Researcher: The target is a bacterial PIN domain-containing protein, and the binder is a helical minibinder of 85 residues.

Target sequence: MPGITFDAGGLIAVDRHERRITVLLARASETRARVTIPASVLAQAIRKPERQVRLARLIRQPTTDVIDLDRVDATHVGRLLAVSGTADIVDAHVVVCARRAHQRVVTSDPDDLLRLDPSLEVLVV

Starting binder: DDFFLELISAPKEEFERVMVKYLRKYEREIGVPEVEQLSDDELVALLEQIDLDAIFDEYEDDQEDGDPKPFLKALAEAIAKKAKQ

Co-folded model of the target and the binder:
């Protein structure tokens, strides 16, 4: 399968061991698909990491890339927010990462992401 | 309490060193002499060969109290077994 990018809703589904995401991750592992996690998303998903062991497991997979919000991506985020007239830095970072990787976004609430980019492909969980 | 935080936040290339750090921190409670006798570099080398998915499979469903010691004990036992091969 093609690679996937997570937003916070997607990671919360992993944390909760939800069935759709469990099946998706099994398929991703089988096919060695790349998984992208914007580091800004971790600020929204992590609260008690000692009780969120499934996130640690996902992050440690060899095919998982955690992407920092560095100076280049901060610039891309700022431009996306300006063009879209929106303000959510983390959602914009998700879109920037997913565009660059040519990946579908795993999300529980696609509306805000689709405001940033109506052409974005999503997997709703 | 800090093990899973450090495991999540460490860069990929520091992964094994985080695990060695916590194997040493809880060394007395884990009580696996074969691991106690290995150097940190030997532990890192063996950790690169361990199937962490198998360790996570044993651990995942009893994480309510956040205690890392059952995970670390399972890891130490896997290292000891690998060291004998």

What is the site like?

Modeller: It centres on a target helix carrying hydrophobic Val53, Ala56 and Ile59 among positively charged Arg54, Arg57 and Arg60. Neighbouring loops supply Ile46, Pro49, Glu50 and Gln61. Every structure is a prediction, and every binding outcome is computed from those structures, not measured.

Researcher: What happens with I8F and F56W together?

Modeller: The pair underperforms in silico. Originally, binder Ile8 nestles against target Ile46, Pro49, Ala56 and Ile59, while binder Phe56 rests on target Val53 and Arg57. With both enlarged, the binder cannot be placed reliably, so the starting design remains the parent sequence.

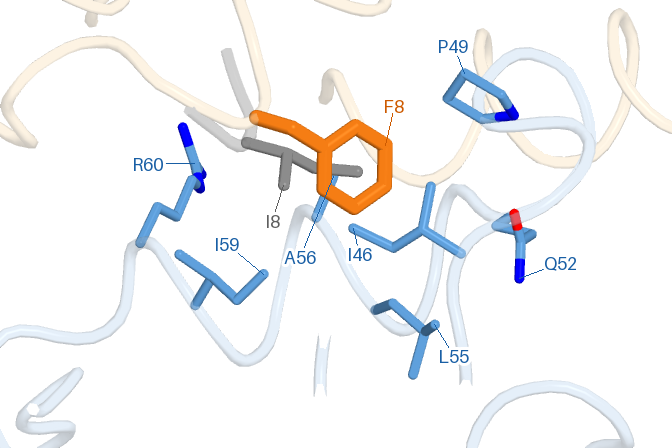
I8F is shown near target Ile46, Pro49, Ala56 and Ile59, with the old side chain gray, the new one orange and target residues blue. These views use one predicted model apiece and draw its polar contacts as dashes; the text counts only contacts that most of the models share.

Researcher: And I8F alone?

Modeller: Predicted binding is far weaker, again without a dependable pose. A rigid aromatic ring may fit poorly in the hydrophobic patch that isoleucine occupies.

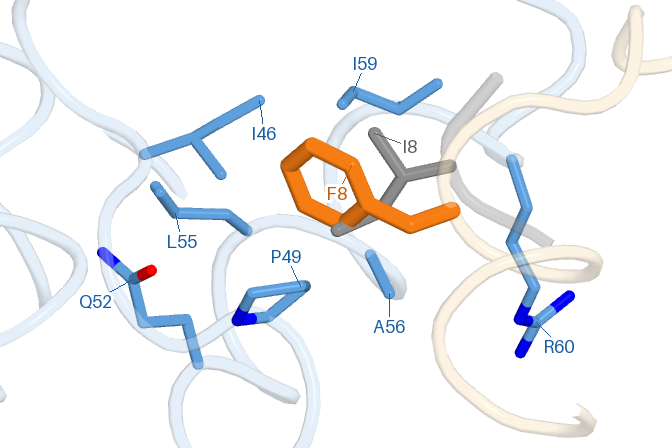
I8F is shown with target Ile46, Pro49, Ala56 and Ile59.

Researcher: What does D53N do in the binder's fifth helix?

Modeller: It scores about level with the parent sequence and is not kept. The neutral amide retains the hydrogen bond to target Gln61 but gives up aspartate's salt bridge and backbone hydrogen bond to target Arg57. Those links appear dispensable.

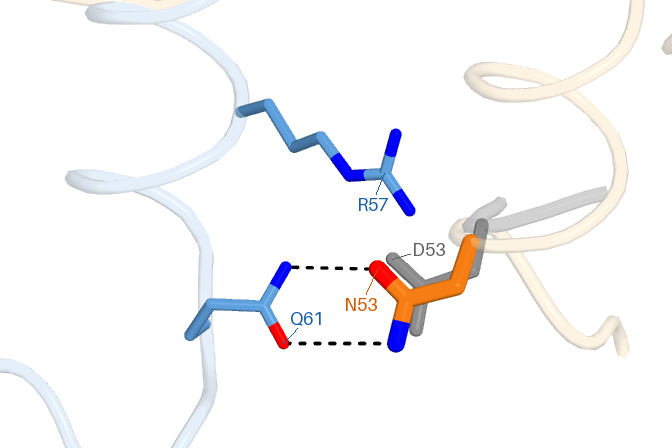
D53N is shown beside target Arg57 and Gln61.

Researcher: How does L7I fare in the first helix?

Modeller: It outperforms in silico and becomes the parent sequence. Leucine and isoleucine both only graze target Ala56, so the contacts don't explain the gain.

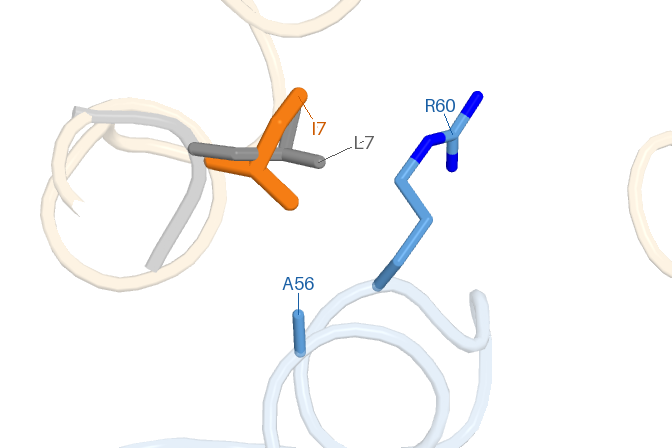
L7I is shown near target Ala56 and Arg60.

Researcher: The next step combines L5V and E64G.

Modeller: That design is predicted to bind more weakly and is dropped. Binder Val5 still meets target Pro49, as leucine did, while glycine in the binder's loop loses glutamate's faint touch on target Arg51. A shorter hydrophobic side chain or a floppier loop could be responsible.

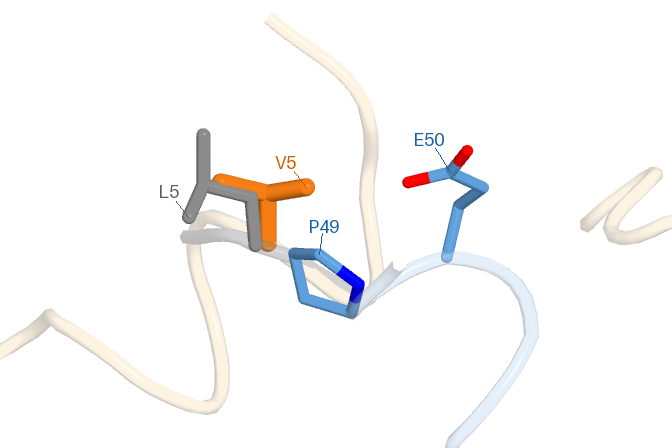
L5V is shown with target Pro49 and Glu50.

Researcher: What about D53E?

Modeller: It is inferior by the score. Glutamate keeps the salt bridge to target Arg57 and the hydrogen bond to target Gln61, but loses the backbone hydrogen bond to that arginine. Since asparagine loses it too without penalty, the extra length is the likelier problem.

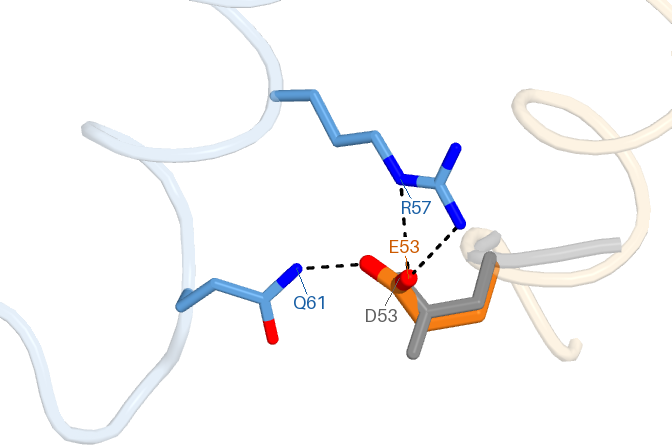
D53E is shown beside target Arg57 and Gln61.

Researcher: And D53N, now that the binder carries Ile7?

Modeller: This time predicted binding is stronger, and the replacement is kept. Again only the hydrogen bond to target Gln61 remains at this position, and binder Glu60 also loses its salt bridge to target Arg54. Those losses don't explain a gain, but the effect may depend on the surrounding sequence.

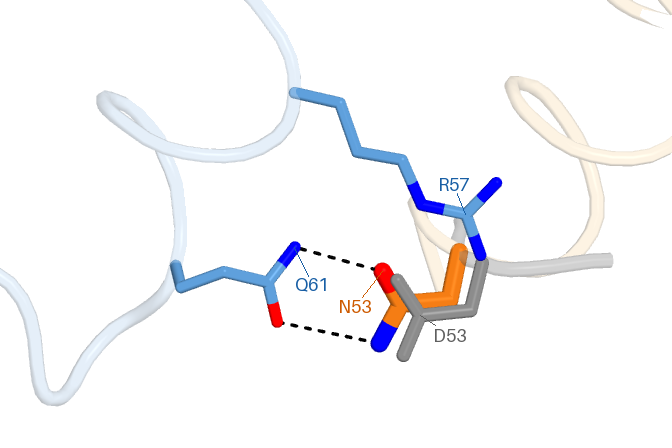
D53N is shown with target Arg57 and Gln61.

Researcher: What comes of F15R in the second helix?

Modeller: It underperforms in silico. Like phenylalanine, the new arginine lies against target Arg60, and it adds hydrogen bonds to the backbone of target Ile59 and Arg60. Binder Phe4, Leu52 and Asn53 also gain contacts. However, binder Ile7 and Ala10 lose the backbone hydrogen bonds they make to target Arg60 in the parent sequence, and binder Ile8 leaves target Pro49. A positive charge beside the target's arginine may unsettle this arrangement.

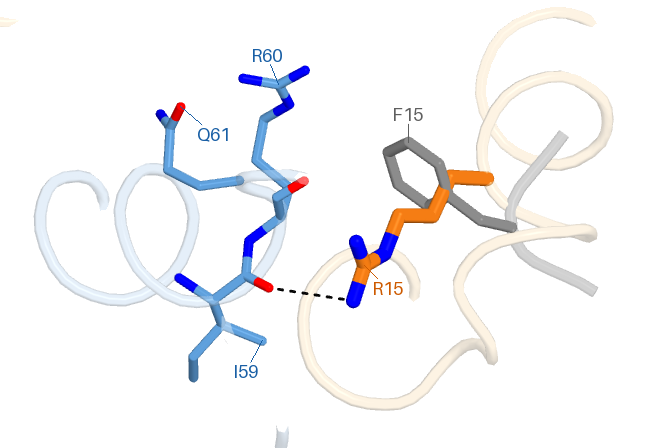
F15R is shown with target Ile59, Arg60 and Gln61.

Researcher: How does N53K compare?

Modeller: It is predicted to bind far more weakly. Where asparagine had a hydrogen bond to target Gln61, lysine leaves the pose uncertain. It is both long and positive, plausibly a poor match for nearby target Arg57.

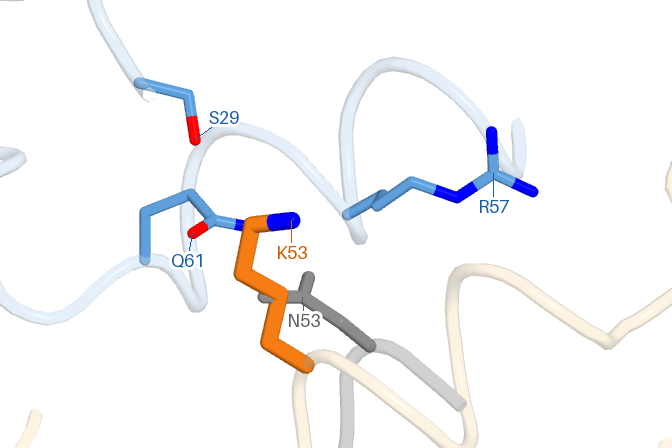
N53K is shown with target Ser29, Arg57 and Gln61.

Researcher: And F15I?

Modeller: That replacement is superior by the score and joins the parent sequence. Isoleucine sits against target Arg60 just as phenylalanine did. The contacts show no reason for the gain, though a compact, uncharged side chain may suit the hydrocarbon part of that arginine.

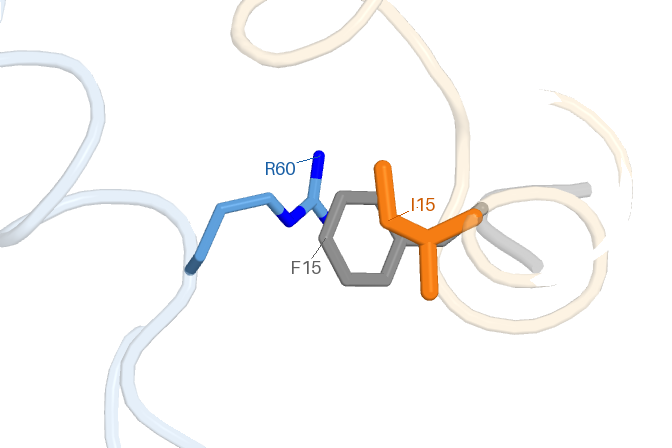
F15I is shown beside target Arg60.

Researcher: What follows from I7L with E64P?

Modeller: Together they outperform in silico, and both carry forward. The restored binder Leu7 keeps isoleucine's packing and backbone hydrogen bond with target Arg60 and also reaches target Ala56. Binder Glu60 regains its salt bridge to target Arg54. Neither glutamate nor proline at binder position 64 holds a lasting contact, though proline may stiffen the loop. The credit cannot be divided between the replacements.

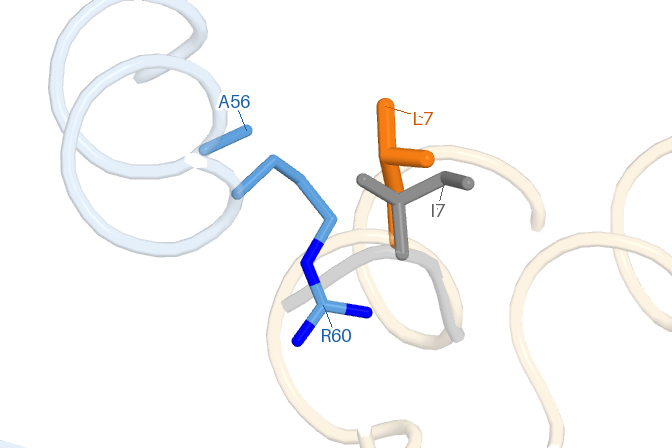
I7L is shown with target Ala56 and Arg60.

Researcher: What does F56W do by itself?

Modeller: Predicted binding is weaker. Binder Phe56 covers target Val53, Ala56 and Arg57, whereas tryptophan loses the valine. Binder Asn53 gains a hydrogen bond to target Arg57, but binder Leu7 parts from target Ala56 and binder Ile8 from target Ile46. The larger ring seems to disturb its neighbours' packing.

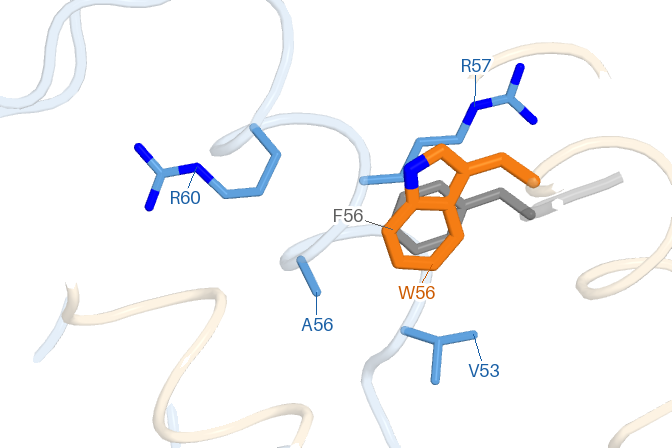
F56W is shown with target Val53, Ala56, Arg57 and Arg60.

Researcher: How does I8F fare on this parent sequence?

Modeller: It underperforms by a wide margin in silico. Phenylalanine keeps isoleucine's partners, adds target Gln52 and Leu55, and makes a backbone hydrogen bond to target Arg60. Yet binder Leu5 loses target Pro49, and binder Glu60 loses its salt bridge to target Arg54. The ring probably makes room for itself at the expense of the wider fit.

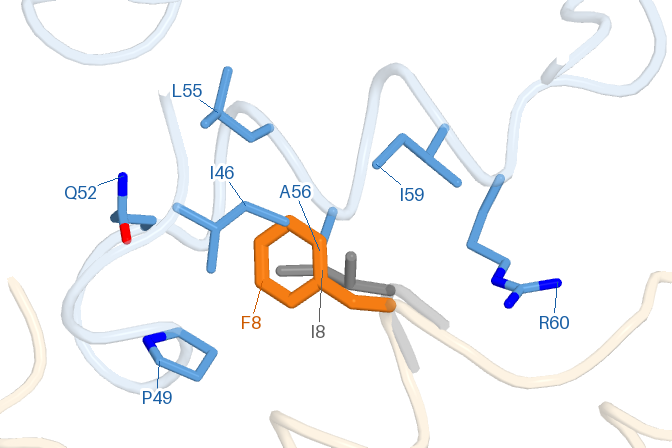
I8F is shown among target Ile46, Pro49, Gln52, Leu55, Ala56, Ile59 and Arg60.

Researcher: And F4M together with I8F?

Modeller: The combination is far inferior by the score. Binder Met4 lies on target Glu50 and Val53, as phenylalanine did, and binder Phe8 again spreads to target Gln52 and Leu55. Binder Leu5 and Leu7 lose their packing on target Pro49 and Ala56, respectively. Flexible methionine apparently cannot make up for the bulk at position 8.

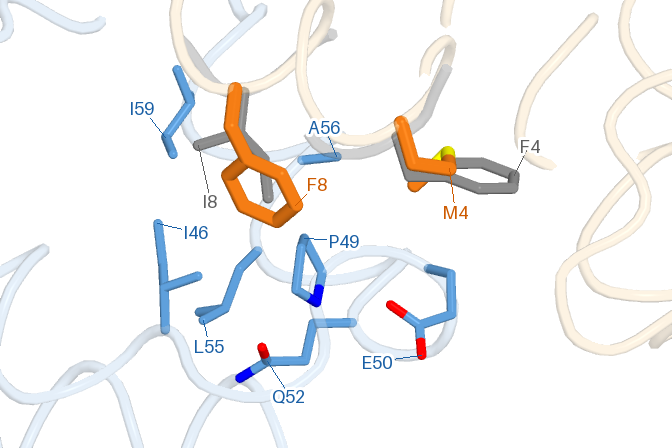
I8F and F4M are shown with target Ile46, Pro49, Glu50, Gln52, Val53, Leu55, Ala56 and Ile59.

Researcher: What about E77N in the sixth helix?

Modeller: Predicted binding is essentially unchanged, and the parent sequence stays. Neither side chain makes a lasting contact with the target, which fits the indifference to this charge.

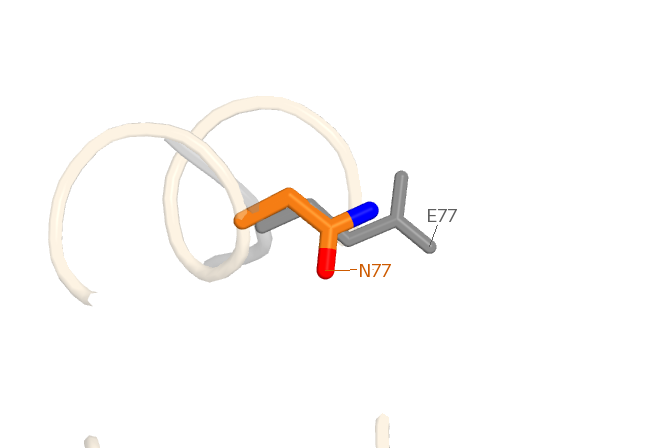
E77N is shown with no target residue close enough to draw.

Researcher: And D2N, near the binder's N-terminus?

Modeller: It roughly ties in silico and is not adopted. Asparagine forms a hydrogen bond to target Glu50 where aspartate had no stable contact. A bond at this edge may be worth little because water competes for it.

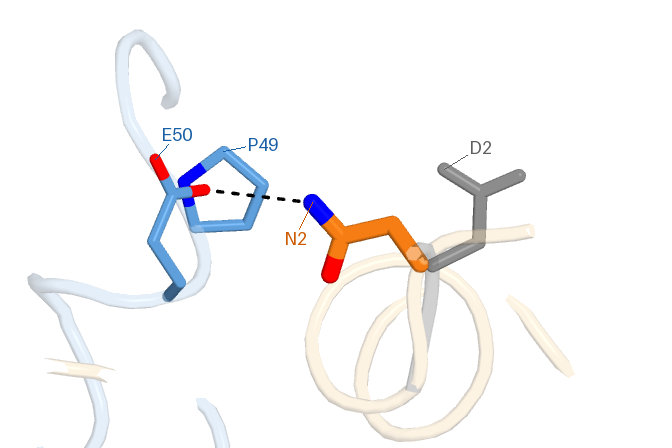
D2N is shown near target Pro49 and Glu50.

Researcher: What does F4M do alone?

Modeller: It is predicted to bind more weakly. Methionine keeps the contacts with target Glu50 and Val53, but binder Leu7 loses target Ala56, and the salt bridge from binder Glu60 to target Arg54 disappears. The flat, rigid phenylalanine ring may help hold these neighbours in place.

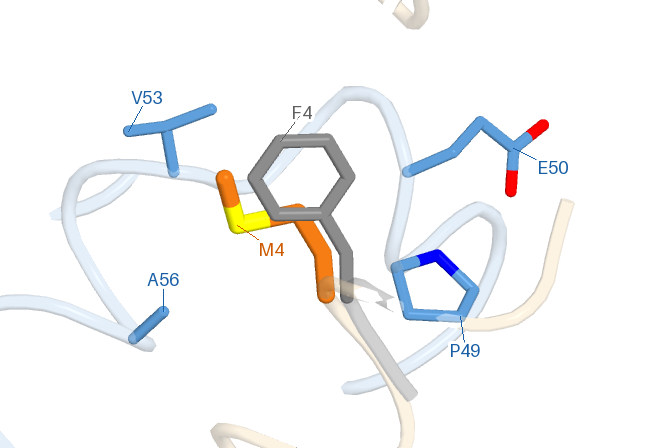
F4M is shown with target Pro49, Glu50, Val53 and Ala56.

Researcher: Which design comes out best overall?

Modeller: The one carrying F15I, D53N and E64P, with position 7 back at leucine. Its predicted binding is far stronger than the starting design's, and its interface is modelled with confidence.

Final binder: DDFFLELISAPKEEIERVMVKYLRKYEREIGVPEVEQLSDDELVALLEQIDLNAIFDEYEDDQPDGDPKPFLKALAEAIAKKAKQ

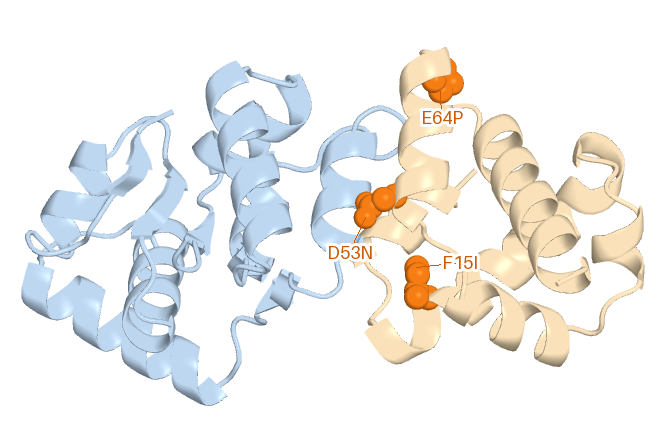
The final complex is shown with the target pale blue, the binder pale orange and side chains that differ from the start as orange spheres.

Researcher: So what does this target want from a binder?

Modeller: The predictions favor a closely fitted hydrophobic centre. Binder Ile8 meets target Ile46, Pro49, Ala56 and Ile59, while binder Phe4 and Phe56 flank target Val53. Binder Leu5 covers target Pro49, and binder Leu7 reaches target Ala56 and Arg60. That arginine also takes backbone hydrogen bonds from binder Leu7 and Ala10, and appears to suit a compact hydrophobic neighbour such as binder Ile15.

Around this centre, they favor a short, neutral amide at binder position 53 facing target Gln61. Binder Asp57 and Glu60 pair with the target's arginines, binder Lys12 with target Asp65, and binder Tyr59 rests on target Val53, although no step tests these residues directly.

On the binder, the predictions argue against larger side chains at positions 8 and 56, methionine at 4, arginine at 15, and long, charged side chains at 53. An added contact is no guarantee of better predicted binding, especially when existing packing is lost elsewhere.